Editing a minibinder against a plant reverse transcriptase zinc-binding domain protein

The surface this binder covers is mostly helical, with aromatic and aliphatic side chains interspersed with lysines, and it extends onto neighbouring loops. It belongs to a reverse transcriptase zinc-binding domain-containing protein from Pentapetalae, and the sequence here may be just one domain. Nothing has been measured: structures and binding outcomes alike are computed.

Target: MVVNVGGCSAIIQNGKFSIKKMYNQLRVTYTKVPWRRVFCRNKASPKALFITWLAAWNKLLTRDKLLVWKMVTNNICSLCGAAPESVEHLFFVCAYAKGIWSKVLDIIQFRRPVAGFKSKLEWAVKCERKHQLYLMLFAESVYHIWIERNSKIFKEKVRTPAAVFRDILFKVAVRANADQQRMLMV

Starting 69-residue minibinder: NEEELRELVRLSYQILDSFDFPEFRQKMIDMYERFFFGNGGEASVEDYIRFLRRVVREYREFLRRRRRQ

In silico complex, binder last:
Amino acid sequence: MVVNVGGCSAIIQNGKFSIKKMYNQLRVTYTKVPWRRVFCRNKASPKALFITWLAAWNKLLTRDKLLVWKMVTNNICSLCGAAPESVEHLFFVCAYAKGIWSKVLDIIQFRRPVAGFKSKLEWAVKCERKHQLYLMLFAESVYHIWIERNSKIFKEKVRTPAAVFRDILFKVAVRANADQQRMLMV
Amino acid sequence: NEEELRELVRLSYQILDSFDFPEFRQKMIDMYERFFFGNGGEASVEDYIRFLRRVVREYREFLRRRRRQ
């Protein structure tokens, strides 16, 4: 198939052109994804924003991905032990992570059911009353849970949800203005 | 494979340590977006490590340029 192997025609006949066309459509959509807008105005630490951004793209190296690469022997979440680890599970279906996120929601008095990562991210983007404080707490929660997950896996150490929650509050408080600090009661 | 996992973690922390410069953040985000969407399929662990090394090199070059100004 010489006509079908070289140049643009070969790419089209092998499906690469349709794959490339689909990629370009997704790129345009994701380049303007509301998730970037959330991160541009979020005063959380740069590290927290970066980890949250990777989570939003489903590019954190959770155990489901590590299992595909054969770097681990199972994909069970090390924090809760009850389900496969994925971004959706870790933020915030996991019992450990849910415990932390529920405390965050209680202190800022957002009355929503705790749900998976996509629901939390969508709400953060579409929140009718966008609160800089909520966005900071969201990003710092994602980051600190990720750090605890790494600590559990590589150092076999994990703090209680209460201890992690207090650290999240402190990290947000040092970046918050006076009105926001009063809302946190720090 | 344990050595590869350690390298991934090491590079990831180096990238996190470099994230304090706002003008480099946008370049890093652009590099990550290009990598995630410029690869026609799932990247191998070797491809991802190579990519992370490239990000670290770009950060070091950014620092050198900043010092010369």
């Amino acid at each position: 198939m010489v006509v079908n192997v070289g140049g643009c025609s070969a790419i089209i006949q092998n499906g690469k052109f349709s794959i490339k066309k689909m990629y370009n459509q997704l790129r345009v959509t994701y380049t303007k994804v509301p998730w970037r807008r959330v991160f541009c105005r979020n005063k959380a630490s740069p590290k927290a924003l970066f980890i949250t951004w990777l989570a939003a793209w489903n590019k954190l190296l959770t155990r489901d991905k590590l299992l595909v690469w054969k770097m681990v022997t199972n994909n069970i979440c090390s924090l809760c032990g009850a389900a496969p680890e994925s971004v959706e599970h870790l933020f915030f279906v996991c019992a450990y992570a849910k415990g932390i996120w529920s405390k965050v929601l209680d202190i800022i008095q957002f009355r929503r059911p705790v749900a998976g990562f996509k629901s939390k991210l969508e709400w953060a983007v579409k929140c009718e009353r966008k609160h800089q404080l909520y966005l900071m707490l969201f990003a710092e929660s994602v980051y600190h849970i990720w750090i605890e997950r790494n600590s559990k896996i590589f150092k076999e150490k994990v703090r209680t949800p209460a201890a992690v929650f207090r650290d999240i509050l402190f990290k947000v408080a040092v970046r918050a203005n006076a009105d926001q600090q009063r809302m946190l009661m720090v | 494979n344990e050595e590869e996992l350690r390298e991934l973690v090491r590079l990831s922390y180096q990238i996190l340590d470099s994230f304090d410069f706002p003008e480099f953040r946008q370049k890093m985000i652009d590099m990550y977006e290009r990598f995630f969407f410029g690869n026609g399929g799932e990247a191998s662990v070797e491809d991802y490590i190579r990519f992370l090394r490239r990000v670290v090199r770009e950060y070091r070059e950014f620092l050198r340029r900043r010092r010369r100004q």

At the start, binder helices 1 and 2 gather around target F50, with helix 2 also covering target W53, L54 and W57. Helix 3 meets target L61, W69 and M71. Each mutant is made from the best design so far, the parent sequence, and compared with it.

The bottom line on R25N+Q26T+Y48R is far poorer predicted binding. In the parent, R25 on helix 2 rests against target P46, Q26 grazes target R36, and Y48 on helix 3 lies against target L61 and W69. Putting a charge beside those two hydrophobic residues may be costly, but the mutant cannot be placed reliably and no single edit can be blamed.

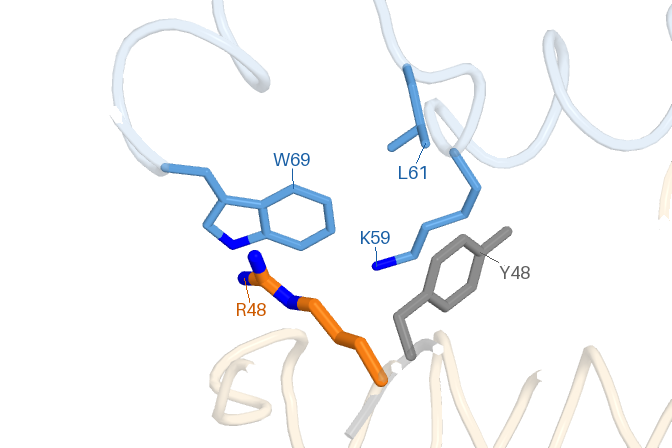
Y48R laid onto the parent's pose near target K59, L61 and W69, with the old side chain gray, the new one orange and target residues blue. Each close-up shows one of several predicted models, with close polar atoms joined by dashes; the text counts only contacts that most of the models share.

L8F+E33D+G38S is a probable impairment on this target, and a large one. Binder L8 on helix 1 normally meets target L61 and M71. On helix 2, E33 leans on target W53 and G38 has no lasting partner. The mutant has no dependable modelled position, so the cause stays open.

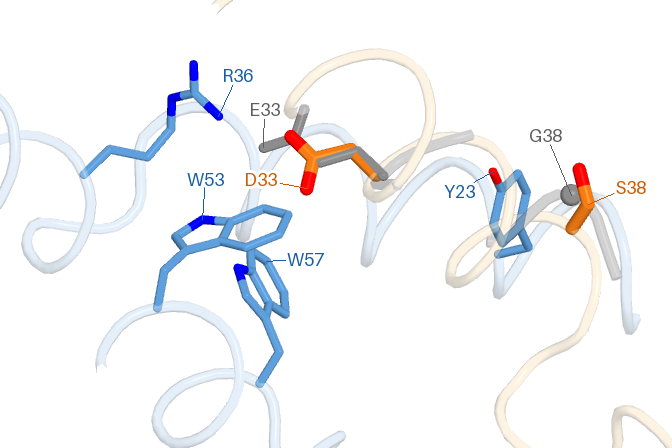
E33D and G38S laid onto the parent's pose, with target Y23, R36, W53 and W57.

With S44W in place, predicted binding is far weaker than for the parent sequence. This loop serine only brushes target W69, yet swapping it leaves the binder's placement uncertain. The bulky indole may not fit the turn into helix 3.

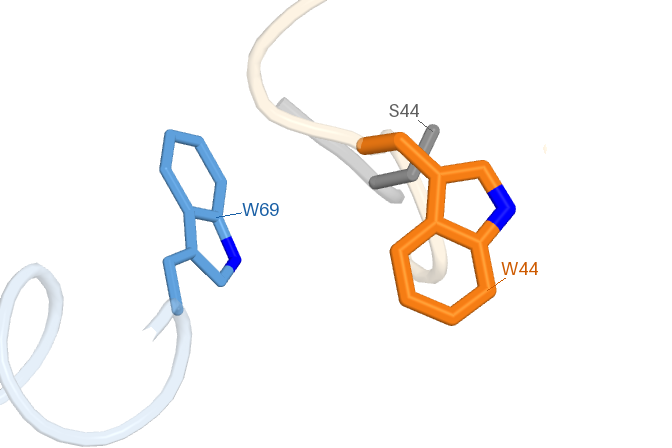
S44W beside target W69.

Due to E33L, the modelled interaction is undermined. Leucine lies against target W53 as glutamate does, but the binder shifts. Its F37 gains target L26, while its L5, L16 and I29 lose target F154, F50 and W53, respectively. A greasier side chain next to a tryptophan sounds attractive, but here it seems to cost packing elsewhere.

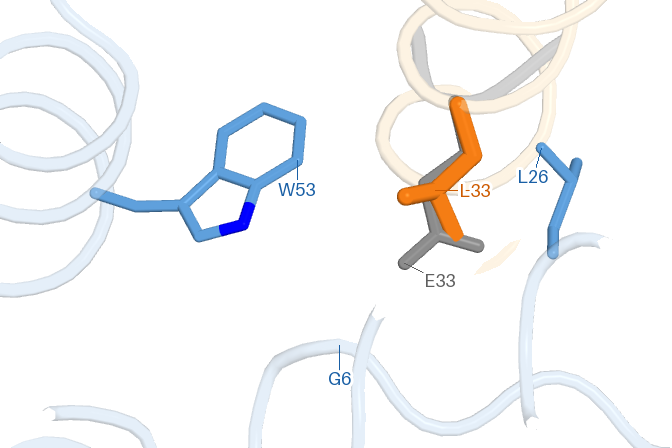
E33L with target G6, L26 and W53, the old binder laid onto the new pose.

The binder bearing D17S is expected to stick far less well than the parent sequence. D17 on helix 1 only skims target K47, and the serine mutant finds no convincing placement. Lost charge attraction could contribute, but so faint a contact does not explain so large a drop.

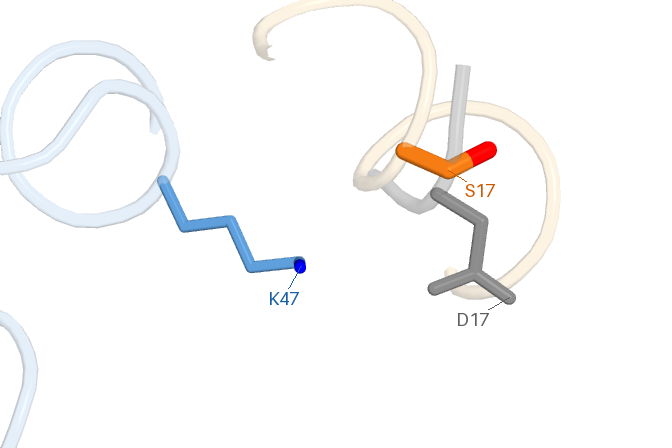
D17S beside target K47.

The bottom line on Y13T+F36W+V45P+R50A is improved predicted binding, and this becomes the parent sequence. On helix 2, the larger ring at 36 keeps target K59 and trades target L54 for W57. On helix 3, proline keeps target W69 but gives up M71, which binder L5 also loses. T13 drops the tyrosine's faint contacts with target I147 and N150, and position 50 stays off the interface. The backbone of binder G41 gains a hydrogen bond to target K59. That may help anchor the loop, though no one edit can claim the gain.

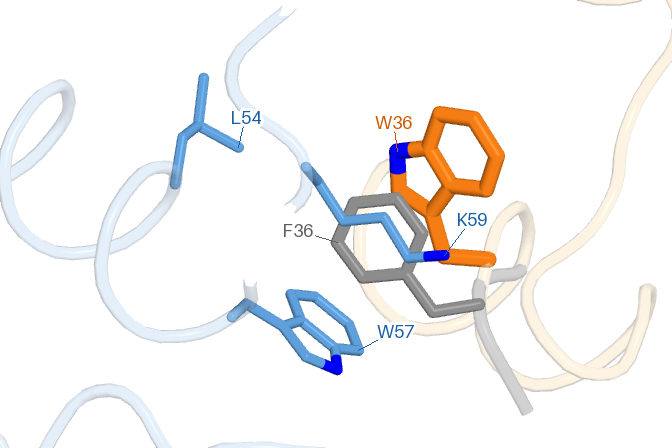
F36W among target L54, W57 and K59.

I29Y is a probable improvement on this target and is carried forward. The helix 2 isoleucine touches target W35 and W53, whereas tyrosine lies against target F50 and W53 and hydrogen-bonds to the F50 backbone. A ring tipped with a hydroxyl plausibly suits an aromatic patch with backbone within reach. The binder also shifts, with its W36 exchanging target W57 for W69.

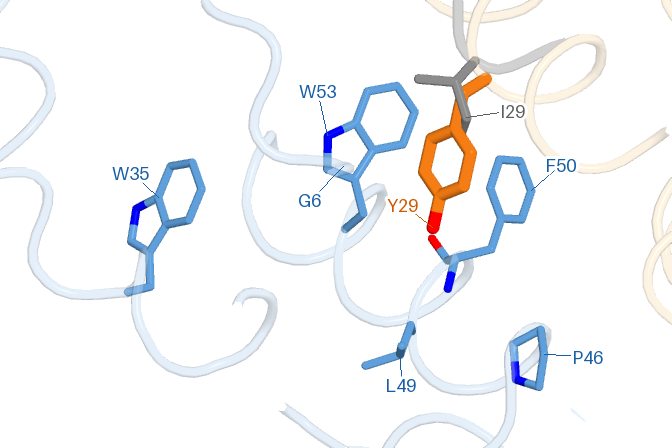
I29Y with target G6, W35, P46, L49, F50 and W53.

With L8F+D17T+E33G in place, computed binding is about the same as for the parent sequence, which is retained. F8 keeps leucine's partners, target L61 and M71. T17 lets go of target K47, and G33 only grazes target W53. As the binder shifts, its T13 and W36 gain target F154 and L61, perhaps offsetting losses that include binder A43's hydrogen bond to target W69. In this background, neither acidic side chain appears essential.

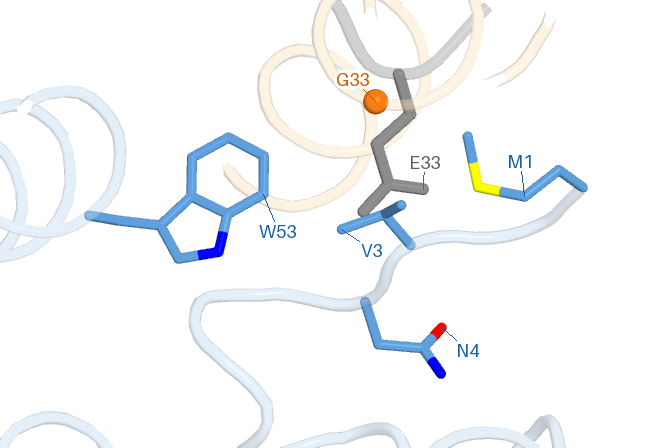
E33G with target M1, V3, N4 and W53.

F19W+E33V+I49Y undermines the predicted interaction. F19 on helix 1 touches target P46, K47 and F50, and tryptophan loses P46. V33 hardly reaches target W53, and Y49 on helix 3 loses a faint contact with target M71. The shifted binder gains a salt bridge from D20 to target K47, but its M28 and Y29 stop packing against target F50. Looser coverage of that ring may outweigh the new charge pair.

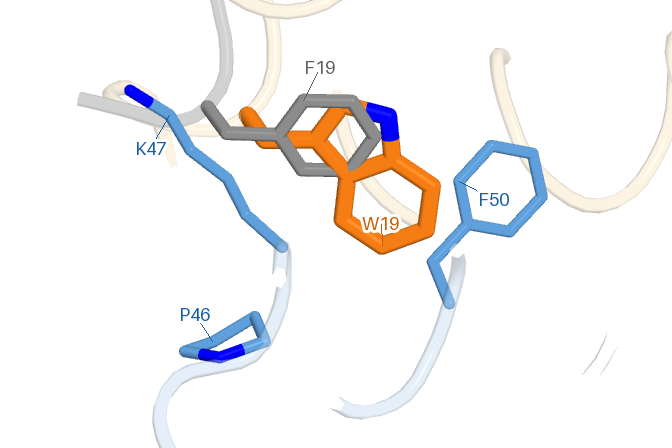
F19W beside target P46, K47 and F50.

The binder bearing V9H+F19M+D30R is predicted to stick better than the parent sequence and replaces it. On helix 1, H9 keeps target N150 and trades I153 for F154, while flexible M19 retains target P46, K47 and F50. R30 on helix 2 just reaches target N14, where aspartate has no steady contact. In the adjusted pose, binder L5 gains target L66 and F154, and binder I15 gains target F50. Helix 1 may be better seated, but the edits' contributions cannot be separated.

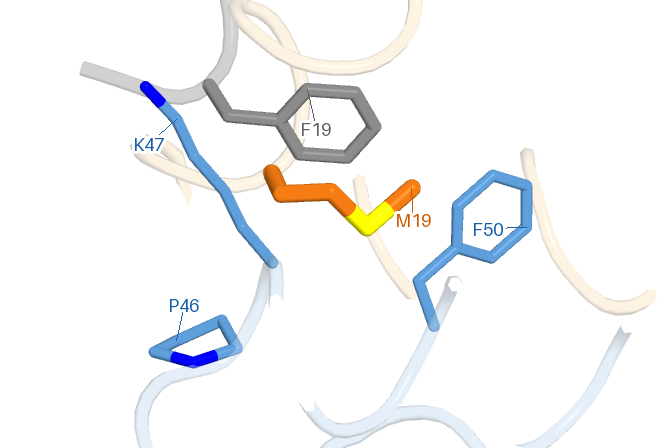
F19M beside target P46, K47 and F50.

The bottom line on L5R+D17N+R30Q+F37E is essentially unchanged predicted binding, so the parent stays. R5 on helix 1 keeps target L66 and F154 and adds V72, presumably through its hydrocarbon stem, though its charge lies near target R63. N17 forfeits a salt bridge to target K47, Q30 leaves target N14, and E37 on helix 2 abandons target K21, M22 and W57. The contacts do not explain why these losses cost so little.

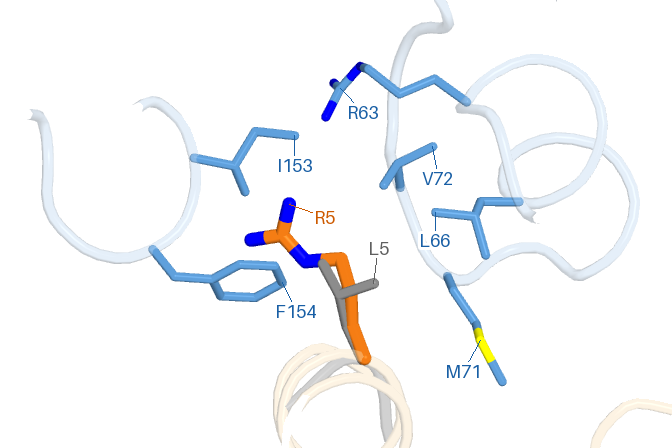
L5R among target R63, L66, M71, V72, I153 and F154.

E4R+Y29I+W36F is a probable wash on this target and is not kept. R4 on helix 1 still meets target M71, and F36 still meets target K59. I29 loses the hydrogen bond but covers target W35, F50 and W53, while binder M19 gains target W35. Tyrosine's earlier advantage may depend on its surroundings, or the accompanying edits may compensate.

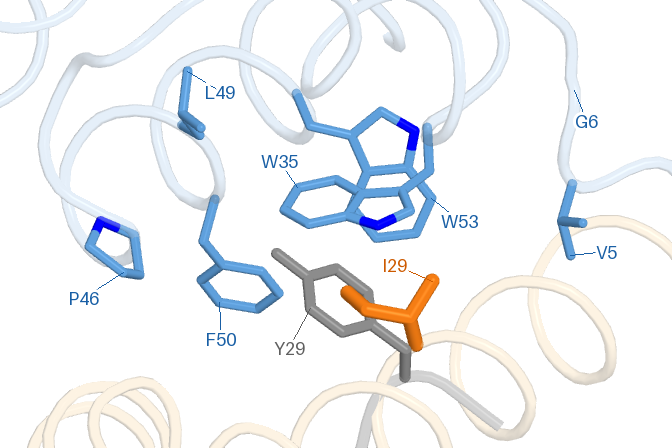
Y29I with target residues including W35, P46, L49, F50 and W53.

With L16D+R25I+Y29N in place, modelled binding is far weaker than for the parent sequence, and no trustworthy pose emerges. L16 on helix 1 normally nestles against target K47, I51 and Y143, where burying aspartate would probably be expensive. Asparagine at 29 removes the ring facing target F50 and W53, and R25I alters the partner of target P46. Any of these could contribute.

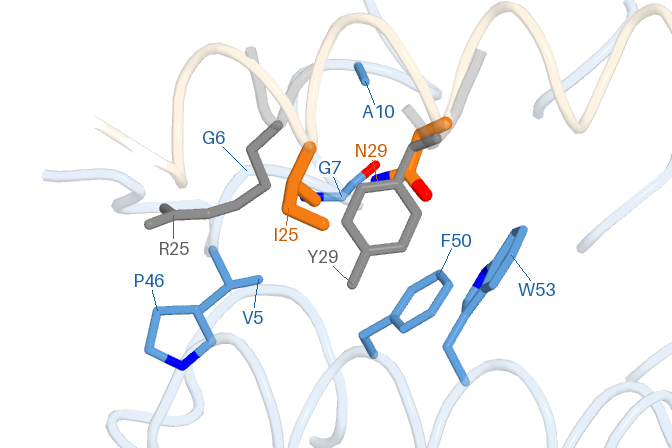
Y29N and R25I laid onto the parent's pose, with target residues including A10, P46, F50 and W53.

N1Q+P22G+Y32I+E33R leaves the predicted interaction about as strong, and the parent stands. At the N-terminus, Q1 loses a backbone hydrogen bond to target K70. On helix 2, position 22 remains off the interface, and I32 keeps target F50 and W53 but loses L54. Where E33 only skims the surface, R33 lies against target Q13 and W53 and hydrogen-bonds to the backbone of target A10. Gains and losses may cancel.

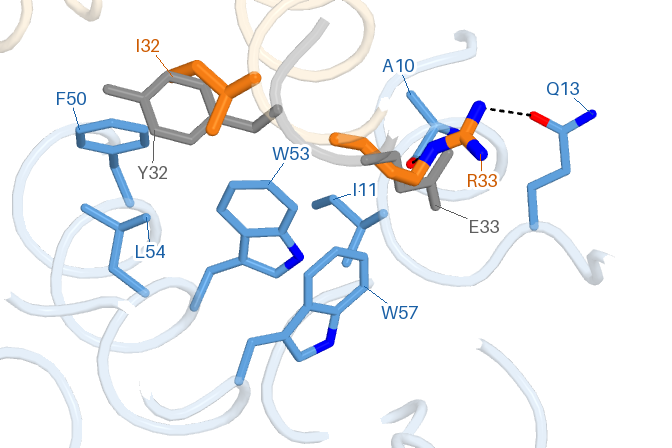
E33R and Y32I with target residues including A10, Q13, F50, W53 and L54.

The binder bearing E4Y+R25M+Y29D+R30F is expected to stick far less well than the parent sequence. Y4 and M25 keep target M71 and P46, respectively, and F30 finds target Y23. D29 forms a salt bridge with target R36 and a hydrogen bond to target W53, but tyrosine's packing is gone. The binder shifts, its H9 losing target N150 and its F37 losing target W57. Polar links may be a poor substitute for covering the aromatic patch, although Y29D is not tested alone.

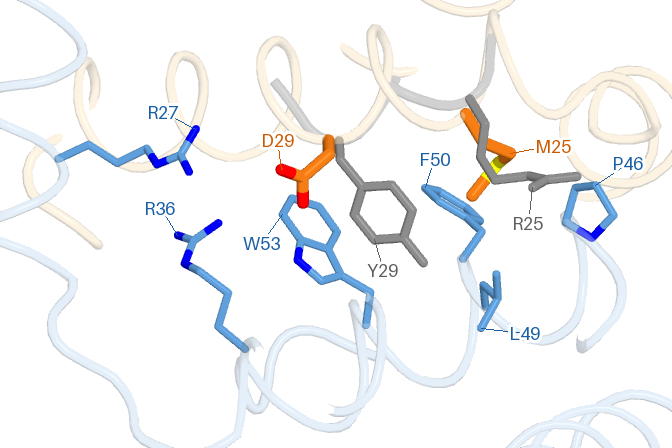
Y29D and R25M with target R27, R36, P46, L49, F50 and W53, the old binder laid onto the new pose.

The best design overall carries V9H+Y13T+F19M+I29Y+D30R+F36W+V45P+R50A. It is predicted to bind far better than the start, with a confidently modelled interface.

Final sequence: NEEELRELHRLSTQILDSMDFPEFRQKMYRMYERFWFGNGGEASPEDYIAFLRRVVREYREFLRRRRRQ

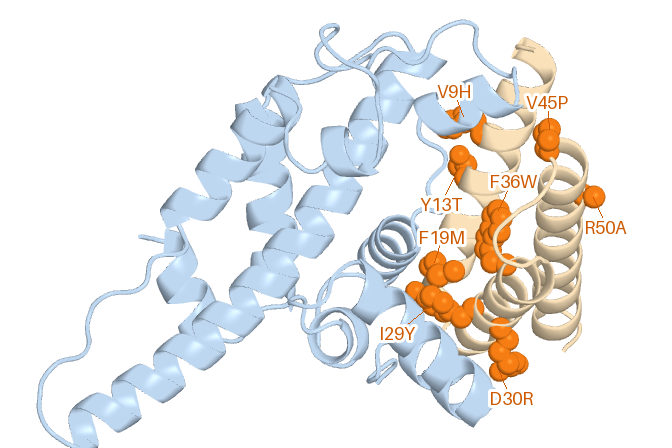
The final complex, with the target pale blue, the binder pale orange and side chains that differ from the start as orange spheres.

The predictions favor hydrophobic cover over target F50, W53 and their neighbours, supplied by binder I15, L16, M19, Y29 and Y32. Tyrosine at 29 is the only gain traced to a single edit, though isoleucine serves in one combination. Elsewhere, the favored design sets L5 and H9 against target F154, an aromatic ring at 36 against target K59, and L8, P45 and Y48 over the patch formed by target L61, W69 and M71. Its loop backbone hydrogen-bonds to target K59 and W69.

The predictions argue against tryptophan at binder position 44, serine at 17 and leucine at 33, at least in the starting background. Short polar or acidic residues at 16 and 29, and arginine at 48, also look risky, though that evidence comes from combined edits. A new salt bridge is not enough to rescue the mutants that give up packing on target F50.